# A minibinder against phosphohistidine phosphatase

The target was phosphohistidine phosphatase from Alphaproteobacteria.

Target sequence: MKYLYIIRHAKAEASTSQINDHDRKLTNKGIERAKNLNSWLKNKTPHIEGLLTSSSLRTLQTTDIICNGMIPPIKKIVDKKLYAASEENLIDYISFLDDNLTTIGIVGHQPSLQELAFILVASYAEGYDKVLNSNFSTSNAILILLNIKRWDQIAPRVGILADYFDSKIK

Starting binder: PFHERIGALWRRSFPGNPVAEVAIAYLKELDLSGKLTDEQMYMFAIELHYGLDDGITDEEVEAIAEKYRAQ

Computed backbone of the complex, before any changes:
């Protein structure tokens, strides 16, 4: 069994034609919601061992907040390839992960994160069957249980959506 | 195709939002133009998706589309 947390970065500065998207930073509201996500993750099993992070400022800031005070410490894996990645690119990236990592997270961007979840999820734990039918908001997280022994076995429909953090519910 | 898959996601994510339909139209235009790389198309989709989260206007969607059209 492998475990995947899919995490959307926290709220960042507004999207405009004038700002380089890669360089938009978190708002104060975004920082506070990321701290709530950190608190939720601290109490969760399985514990995140490695956190794949897009190179954008908002994903880097989100990852730093999530990793704060984590015991054991989370391994941060930052890669530019994760910034504008398709859902197939994300699956391919995950397929090459070290099999000593059992539980990983990815901090990334919509729309690819929700498409990744749609590809992987075959079934839902009780109460979660509608999670993927609405927008996956900033600072939200889902846990997918992957019925695989090695990361290179990642494939469509091998996952169960087992947990969900909604940042808009305190 | 890319624009159909992302368009379906946006209709589910932002149901009944007329600005989302404008965004889908631009996504389709640029996807079918063949002028952008896959990476550029996903960057465009990232910007539009976040804009739709924030209540972006038709004029702002057009401004973002112009940025990518000029690539």
């Amino acid at each position: 069994m492998k475990y995947l947390y899919i995490i959307r970065h926290a709220k960042a500065e507004a999207s405009t034609s004038q700002i380089n998207d890669h360089d938009r930073k978190l708002t104060n509201k975004g920082i506070e919601r990321a701290k709530n996500l950190n608190s939720w993750l601290k109490n969760k099993t399985p514990h995140i061992e490695g956190l794949l992070t897009s190179s954008s400022l908002r994903t880097l800031q989100t990852t730093d907040i999530i990793c704060n005070g984590m015991i054991p410490p989370i391994k941060k894996i930052v890669d530019k390839k994760l910034y504008a990645a398709s859902e197939e690119n994300l699956i391919d990236y995950i397929s090459f992960l070290d099999d000593n990592l059992t539980t990983i997270g990815i901090v990334g961007h919509q729309p690819s994160l929700q498409e990744l979840a749609f590809i992987l999820v075959a079934s839902y734990a009780e109460g979660y069957d509608k999670v993927l039918n609405s927008n996956f908001s900033t600072s939200n997280a889902i846990l997918i249980l992957l019925n695989i022994k090695r990361w290179d076995q990642i494939a469509p429909r091998v996952g169960i959506l087992a947990d969900y953090f909604d940042s808009k519910i305190k | 195709p890319f624009h159909e898959r992302i368009g379906a996601l946006w209709r589910r994510s932002f149901p009944g939002n007329p600005v989302a339909e404008v965004a889908i139209a631009y996504l389709k235009e640029l996807d079918l133009s063949g002028k952008l790389t896959d990476e550029q198309m996903y960057m465009f989709a990232i910007e539009l998706h976040y804009g739709l989260d924030d209540g972006i206007t038709d004029e702002e969607v057009e401004a973002i589309a112009e940025k990518y059209r000029a690539q």

All structures and outcomes here were computed, by comparing predicted interfaces, and none was measured.

## Helix 3 and the target's histidines

The first mutant put I to V at position 46, E to I at 47 and D to L at 53 into the binder's helix 3: predicted binding fell far below that of the start. It could not be placed reliably on the target. I46 had rested on target H109, and E47 near target D21. D53 had formed a salt bridge to target R8 and a hydrogen bond to N135, which leucine cannot do.

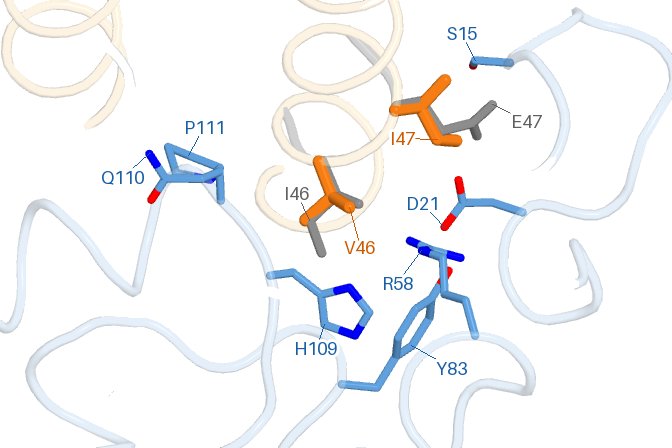
Binder I to V at 46 and E to I at 47, laid onto the earlier pose near target D21, R58 and H109, with old side chains gray, new ones orange and target residues blue. Each close-up shows one of several predicted models, with close polar atoms joined by dashes; the text counts only contacts that most of the models share.

Should L to I at position 9 (helix 1) and I to E at 46 be adopted, the model said, the target would be held more tightly. Binder I9 kept the leucine's contacts with target P111 and Q114 and added E115 and F118. E46 hydrogen-bonded to target H9 and H109 and paired with R58, despite the like charge of D21 nearby. A carboxylate plausibly suited this polar pocket, though the gain belonged to both replacements together. This became the working design.

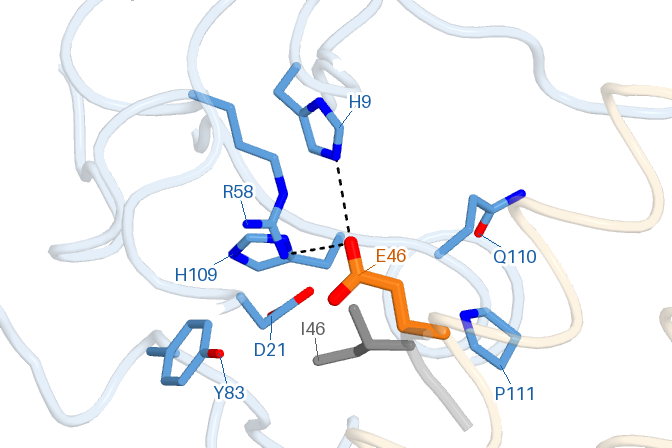
Binder I to E at 46, with target H9, D21, R58 and H109.

I to L at position 6 (helix 1), E to D at 46 and E to L at 47 rendered the binder, in the prediction, less potent than the working design. Its L6 touched target P111 but no longer E115, and L47 gave up a hydrogen bond to target S15. The shorter D46 still paired with target R58 but lost the bond to H9.

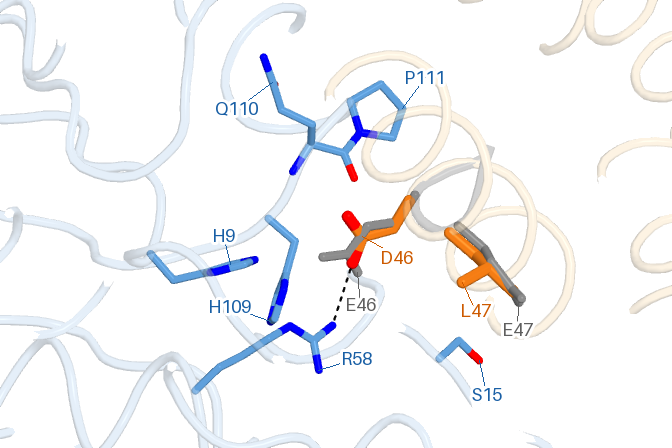
Binder E to D at 46 and E to L at 47, with target H9, S15 and R58.

## Around target P111 and N135

With S to E at position 13 (helix 1) and A to R at 45 (helix 3) engineered in, the target was predicted to find the binder a much looser partner. Binder S13 had lain against target N135, and A45 against P111. No trustworthy complex emerged, perhaps because these spots had no room for long, charged side chains.

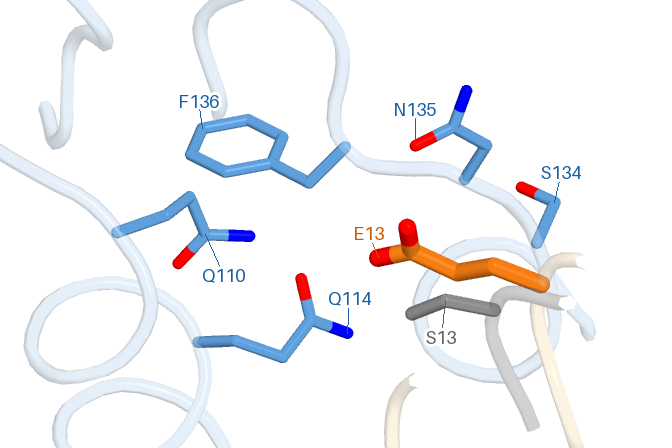
Binder S to E at 13, with target Q114, S134 and N135.

Per the model, I to Y at position 6 with H to T at 49 (helix 3) probably impaired recognition severely. Binder I6 had touched target P111 and E115, while H49 lay on target Q110 and P111 and hydrogen-bonded to N135. Tyrosine may have been too bulky or threonine too short, but the mutant's position was too uncertain to tell.

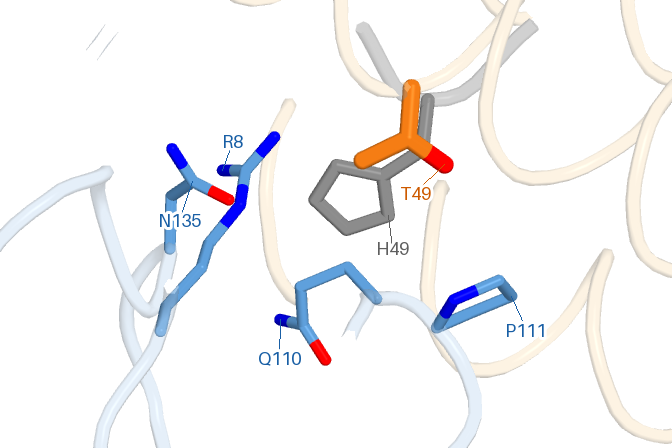
Binder H to T at 49, with target Q110, P111 and N135.

Next came F to N at position 14, in a binder loop, and Y to W at 50, in helix 3: predicted binding was far down on the working design. F14 had covered target N135, and Y50 had touched target H9 and hydrogen-bonded to the A12 backbone. One ring was removed and the other enlarged, and no dependable binding mode remained.

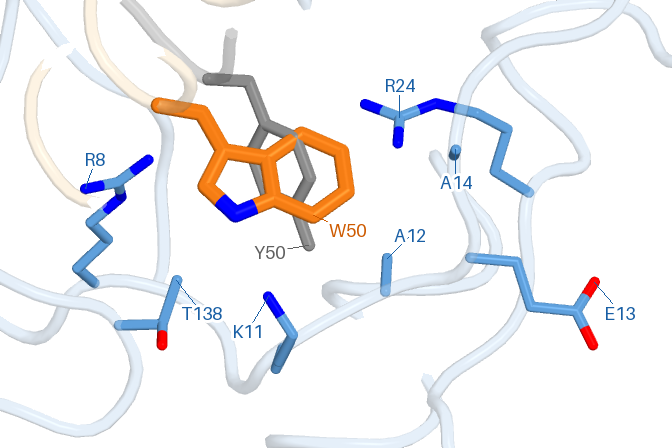
Binder Y to W at 50, with target K11, A12 and R24.

## Along helices 1 and 3

Were Y to W at position 42, E to Y at 46 and D to E at 53 adopted in helix 3, the target was expected to be held far more weakly. The model found no convincing placement. Binder Y42 had lain along the target's A84 to S86 loop and hydrogen-bonded to E115. Tyrosine at 46 removed the charge facing target R58, and glutamate at 53 lengthened the side chain paired with R8.

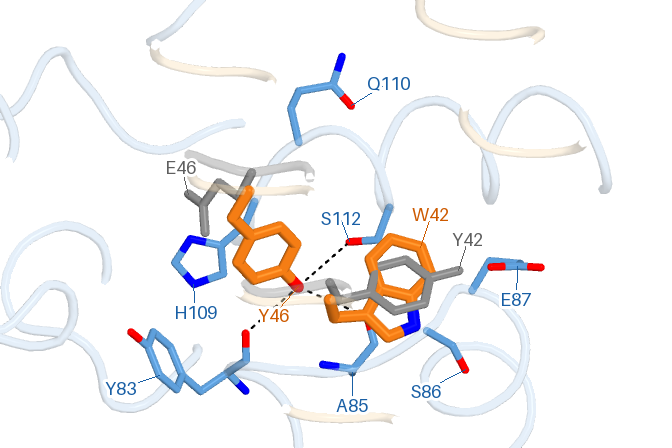
Binder E to Y at 46 and Y to W at 42, with target A85, S86 and H109.

I to Y at position 6 with Y to E at 42 left the binder far less potent in the prediction, again without a credible complex. Both binder positions had contacted target E115, so a glutamate at 42 might have been repelled, although the tyrosine at 6 could also have been responsible.

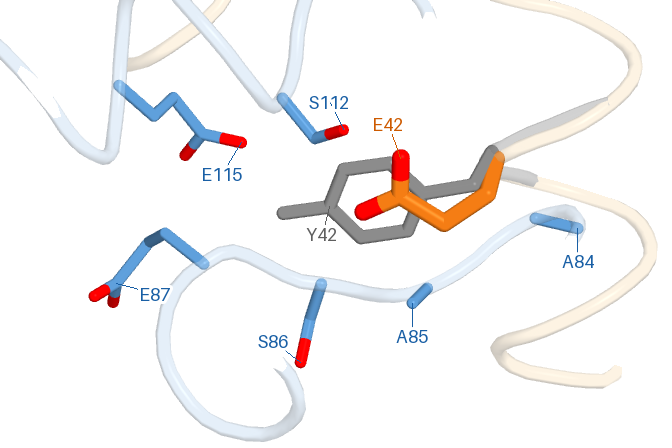
Binder Y to E at 42, laid onto the earlier pose beside target A84, S86 and E115.

If I to F at position 6 and H to R at 49 were introduced, the modelled target found a much looser partner. The binder's placement was unresolved. A ring at 6 may have crowded target P111, and arginine at 49 would have put positive charge near target R8.

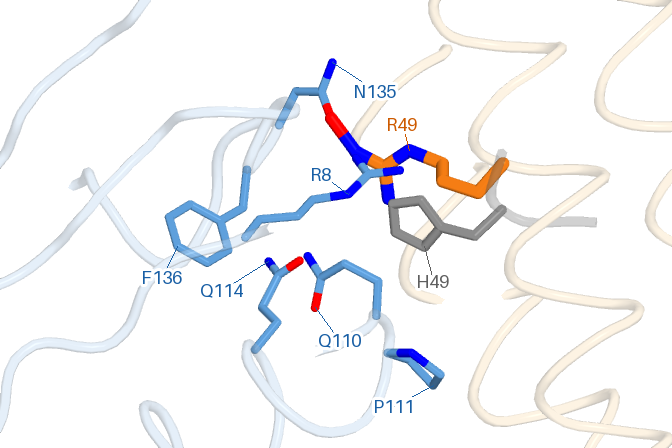
Binder H to R at 49, with target R8, Q110 and P111.

According to the model, E to D at position 46 with K to Y at 67 (helix 4) probably harmed recognition greatly. Binder D46 again lost the bond to target H9, and Y42 stopped packing against target E115. K67 had only grazed target S15, and Y67 made no lasting contact. The repeat suggested that length mattered at 46, but the contacts did not explain the size of this drop.

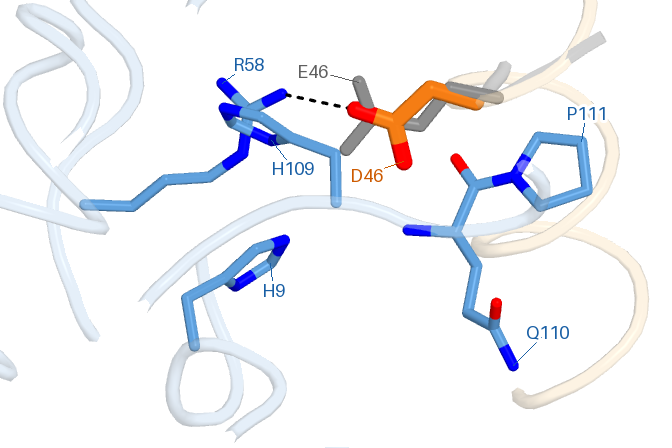
Binder E to D at 46, with target H9, R58 and H109.

## Facing target Q110 and R24

The next mutant combined W to F at position 10 (helix 1), D to K at 38 (helix 3) and H to Q at 49: predicted binding rose, and it became the working design. Binder K38 newly reached target S86, while F10 lost the tryptophan's faint touch on target P111. Q49 kept target Q110 but released P111 and N135. These contacts did not readily account for the gain.

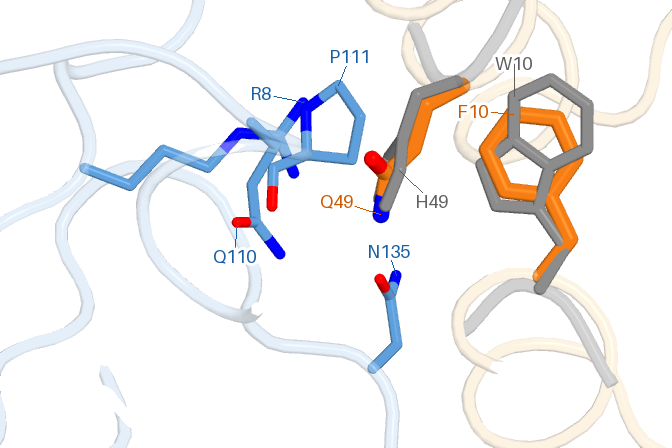
Binder H to Q at 49 and W to F at 10, with target Q110, P111 and N135.

Should I to V at position 6, E to Q at 46 and Q to W at 49 be adopted, the predicted hold on the target would be far weaker. Binder V6 lost target E115, while W49 spread over target Q110, P111 and Q114. Neutral Q46 bonded to the target's A84 backbone and gave up the links to H9, H109 and R58, apart from resting on H109. The extra packing apparently could not make up for the losses.

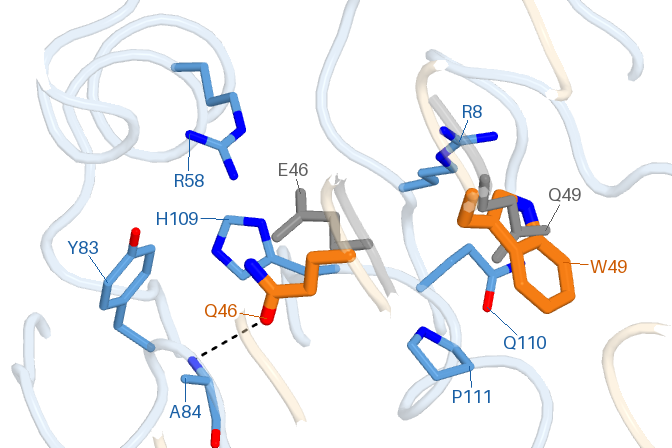
Binder E to Q at 46 and Q to W at 49, with target R58, A84, H109 and Q110.

Y to E at position 50 with E to Q at 60 (helix 4) made the binder more potent in the prediction, giving a new working design. Its E50 traded the tyrosine's contacts with target A12 for a salt bridge to R24. Position 60 had no stable contact before or after, so the new charge pair was the likelier cause, though it was not tested alone.

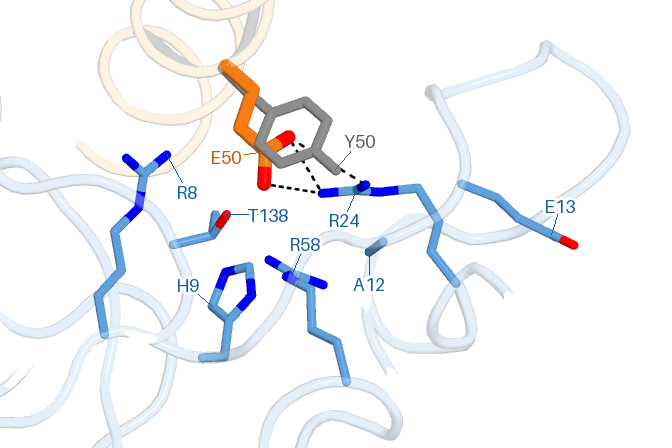
Binder Y to E at 50, with target A12 and R24.

## Contacts with target E115 and its neighbors

With Y to F at position 42, E to R at 50 and D to N at 54 (helix 3) built in, the binder was predicted to be a far looser partner. Its F42 stayed on the target loop but, lacking a hydroxyl, lost the bond to E115. R50 bonded to target S15 but set a like charge against R24. N54 reduced a salt bridge with target K11 to a hydrogen bond. Any of these could have contributed.

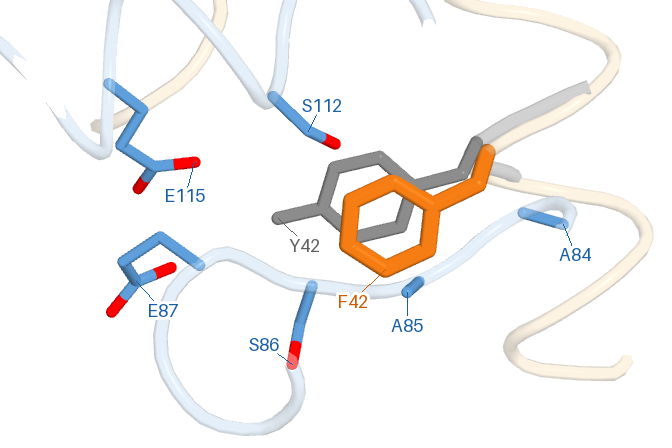
Binder Y to F at 42, with target A84, S86 and E115.

Per the model, R to N at position 5 (helix 1), I to L at 9 and Y to A at 42 probably impaired recognition badly. Binder N5 only brushed target E115, where arginine had formed a salt bridge. L9 lost target E115 and F118, and A42 kept only target A84. All three replacements withdrew from E115, suggesting that it was an anchor.

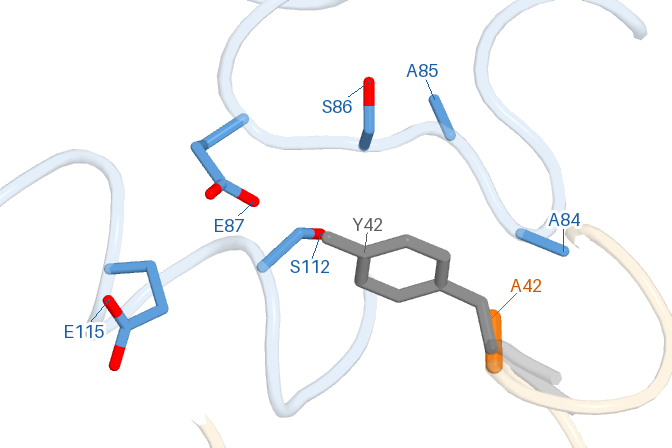
Binder Y to A at 42, with target A84, S112 and E115.

Then came I to V at position 6 and Q to N at 49: predicted binding was down on the working design. Binder N49 gained hydrogen bonds to target R8 and N135, but binder D53 lost its salt bridge to R8, and V6 and Y42 both stopped packing against target E115. The new bonds seemingly did not repay those losses.

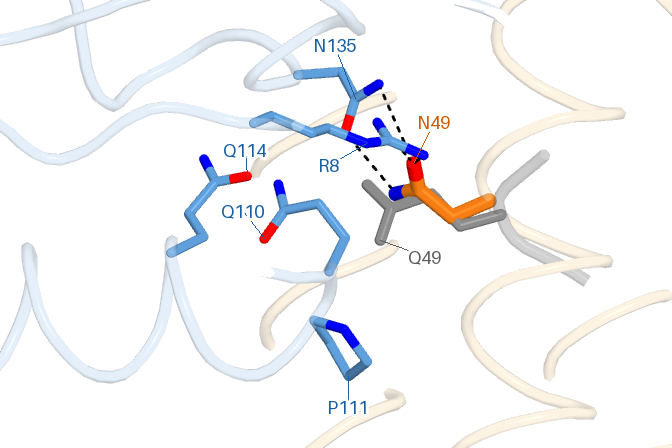
Binder Q to N at 49, with target R8, Q110 and N135.

## The whole interface

The best design carried I9, F10, K38, E46, Q49, E50 and Q60. It was predicted to bind far better than the start, with a confidently modelled interface.

Final binder: PFHERIGAIFRRSFPGNPVAEVAIAYLKELDLSGKLTKEQMYMFAEELQEGLDDGITDEQVEAIAEKYRAQ

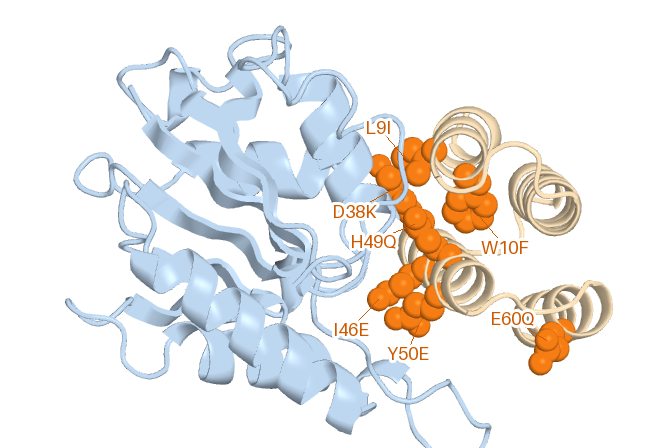
The final complex, with the target pale blue, the binder pale orange and side chains that differ from the start as orange spheres.

The predictions favored an acidic face on binder helix 3: E46 reaching target H9, H109 and R58, E50 opposite R24, D53 opposite R8 and D54 opposite K11. They also favored basic side chains facing the target's acids, with binder R5 at E115 and K38, in the final model, at E88. Binder Y42 supplied a ring for the target's A84 to S86 loop and a hydroxyl for E115. Around target P111, the preference was for isoleucine at binder positions 6 and 9 and alanine at 45, with glutamine at 49 against target Q110.

The model disfavored mutants that shortened or neutralized E46, replaced Y42 or I6, reversed the charge at 50, or put long or bulky side chains at 45 or 49. Every replacement came with others, so these preferences for single positions remain inferences.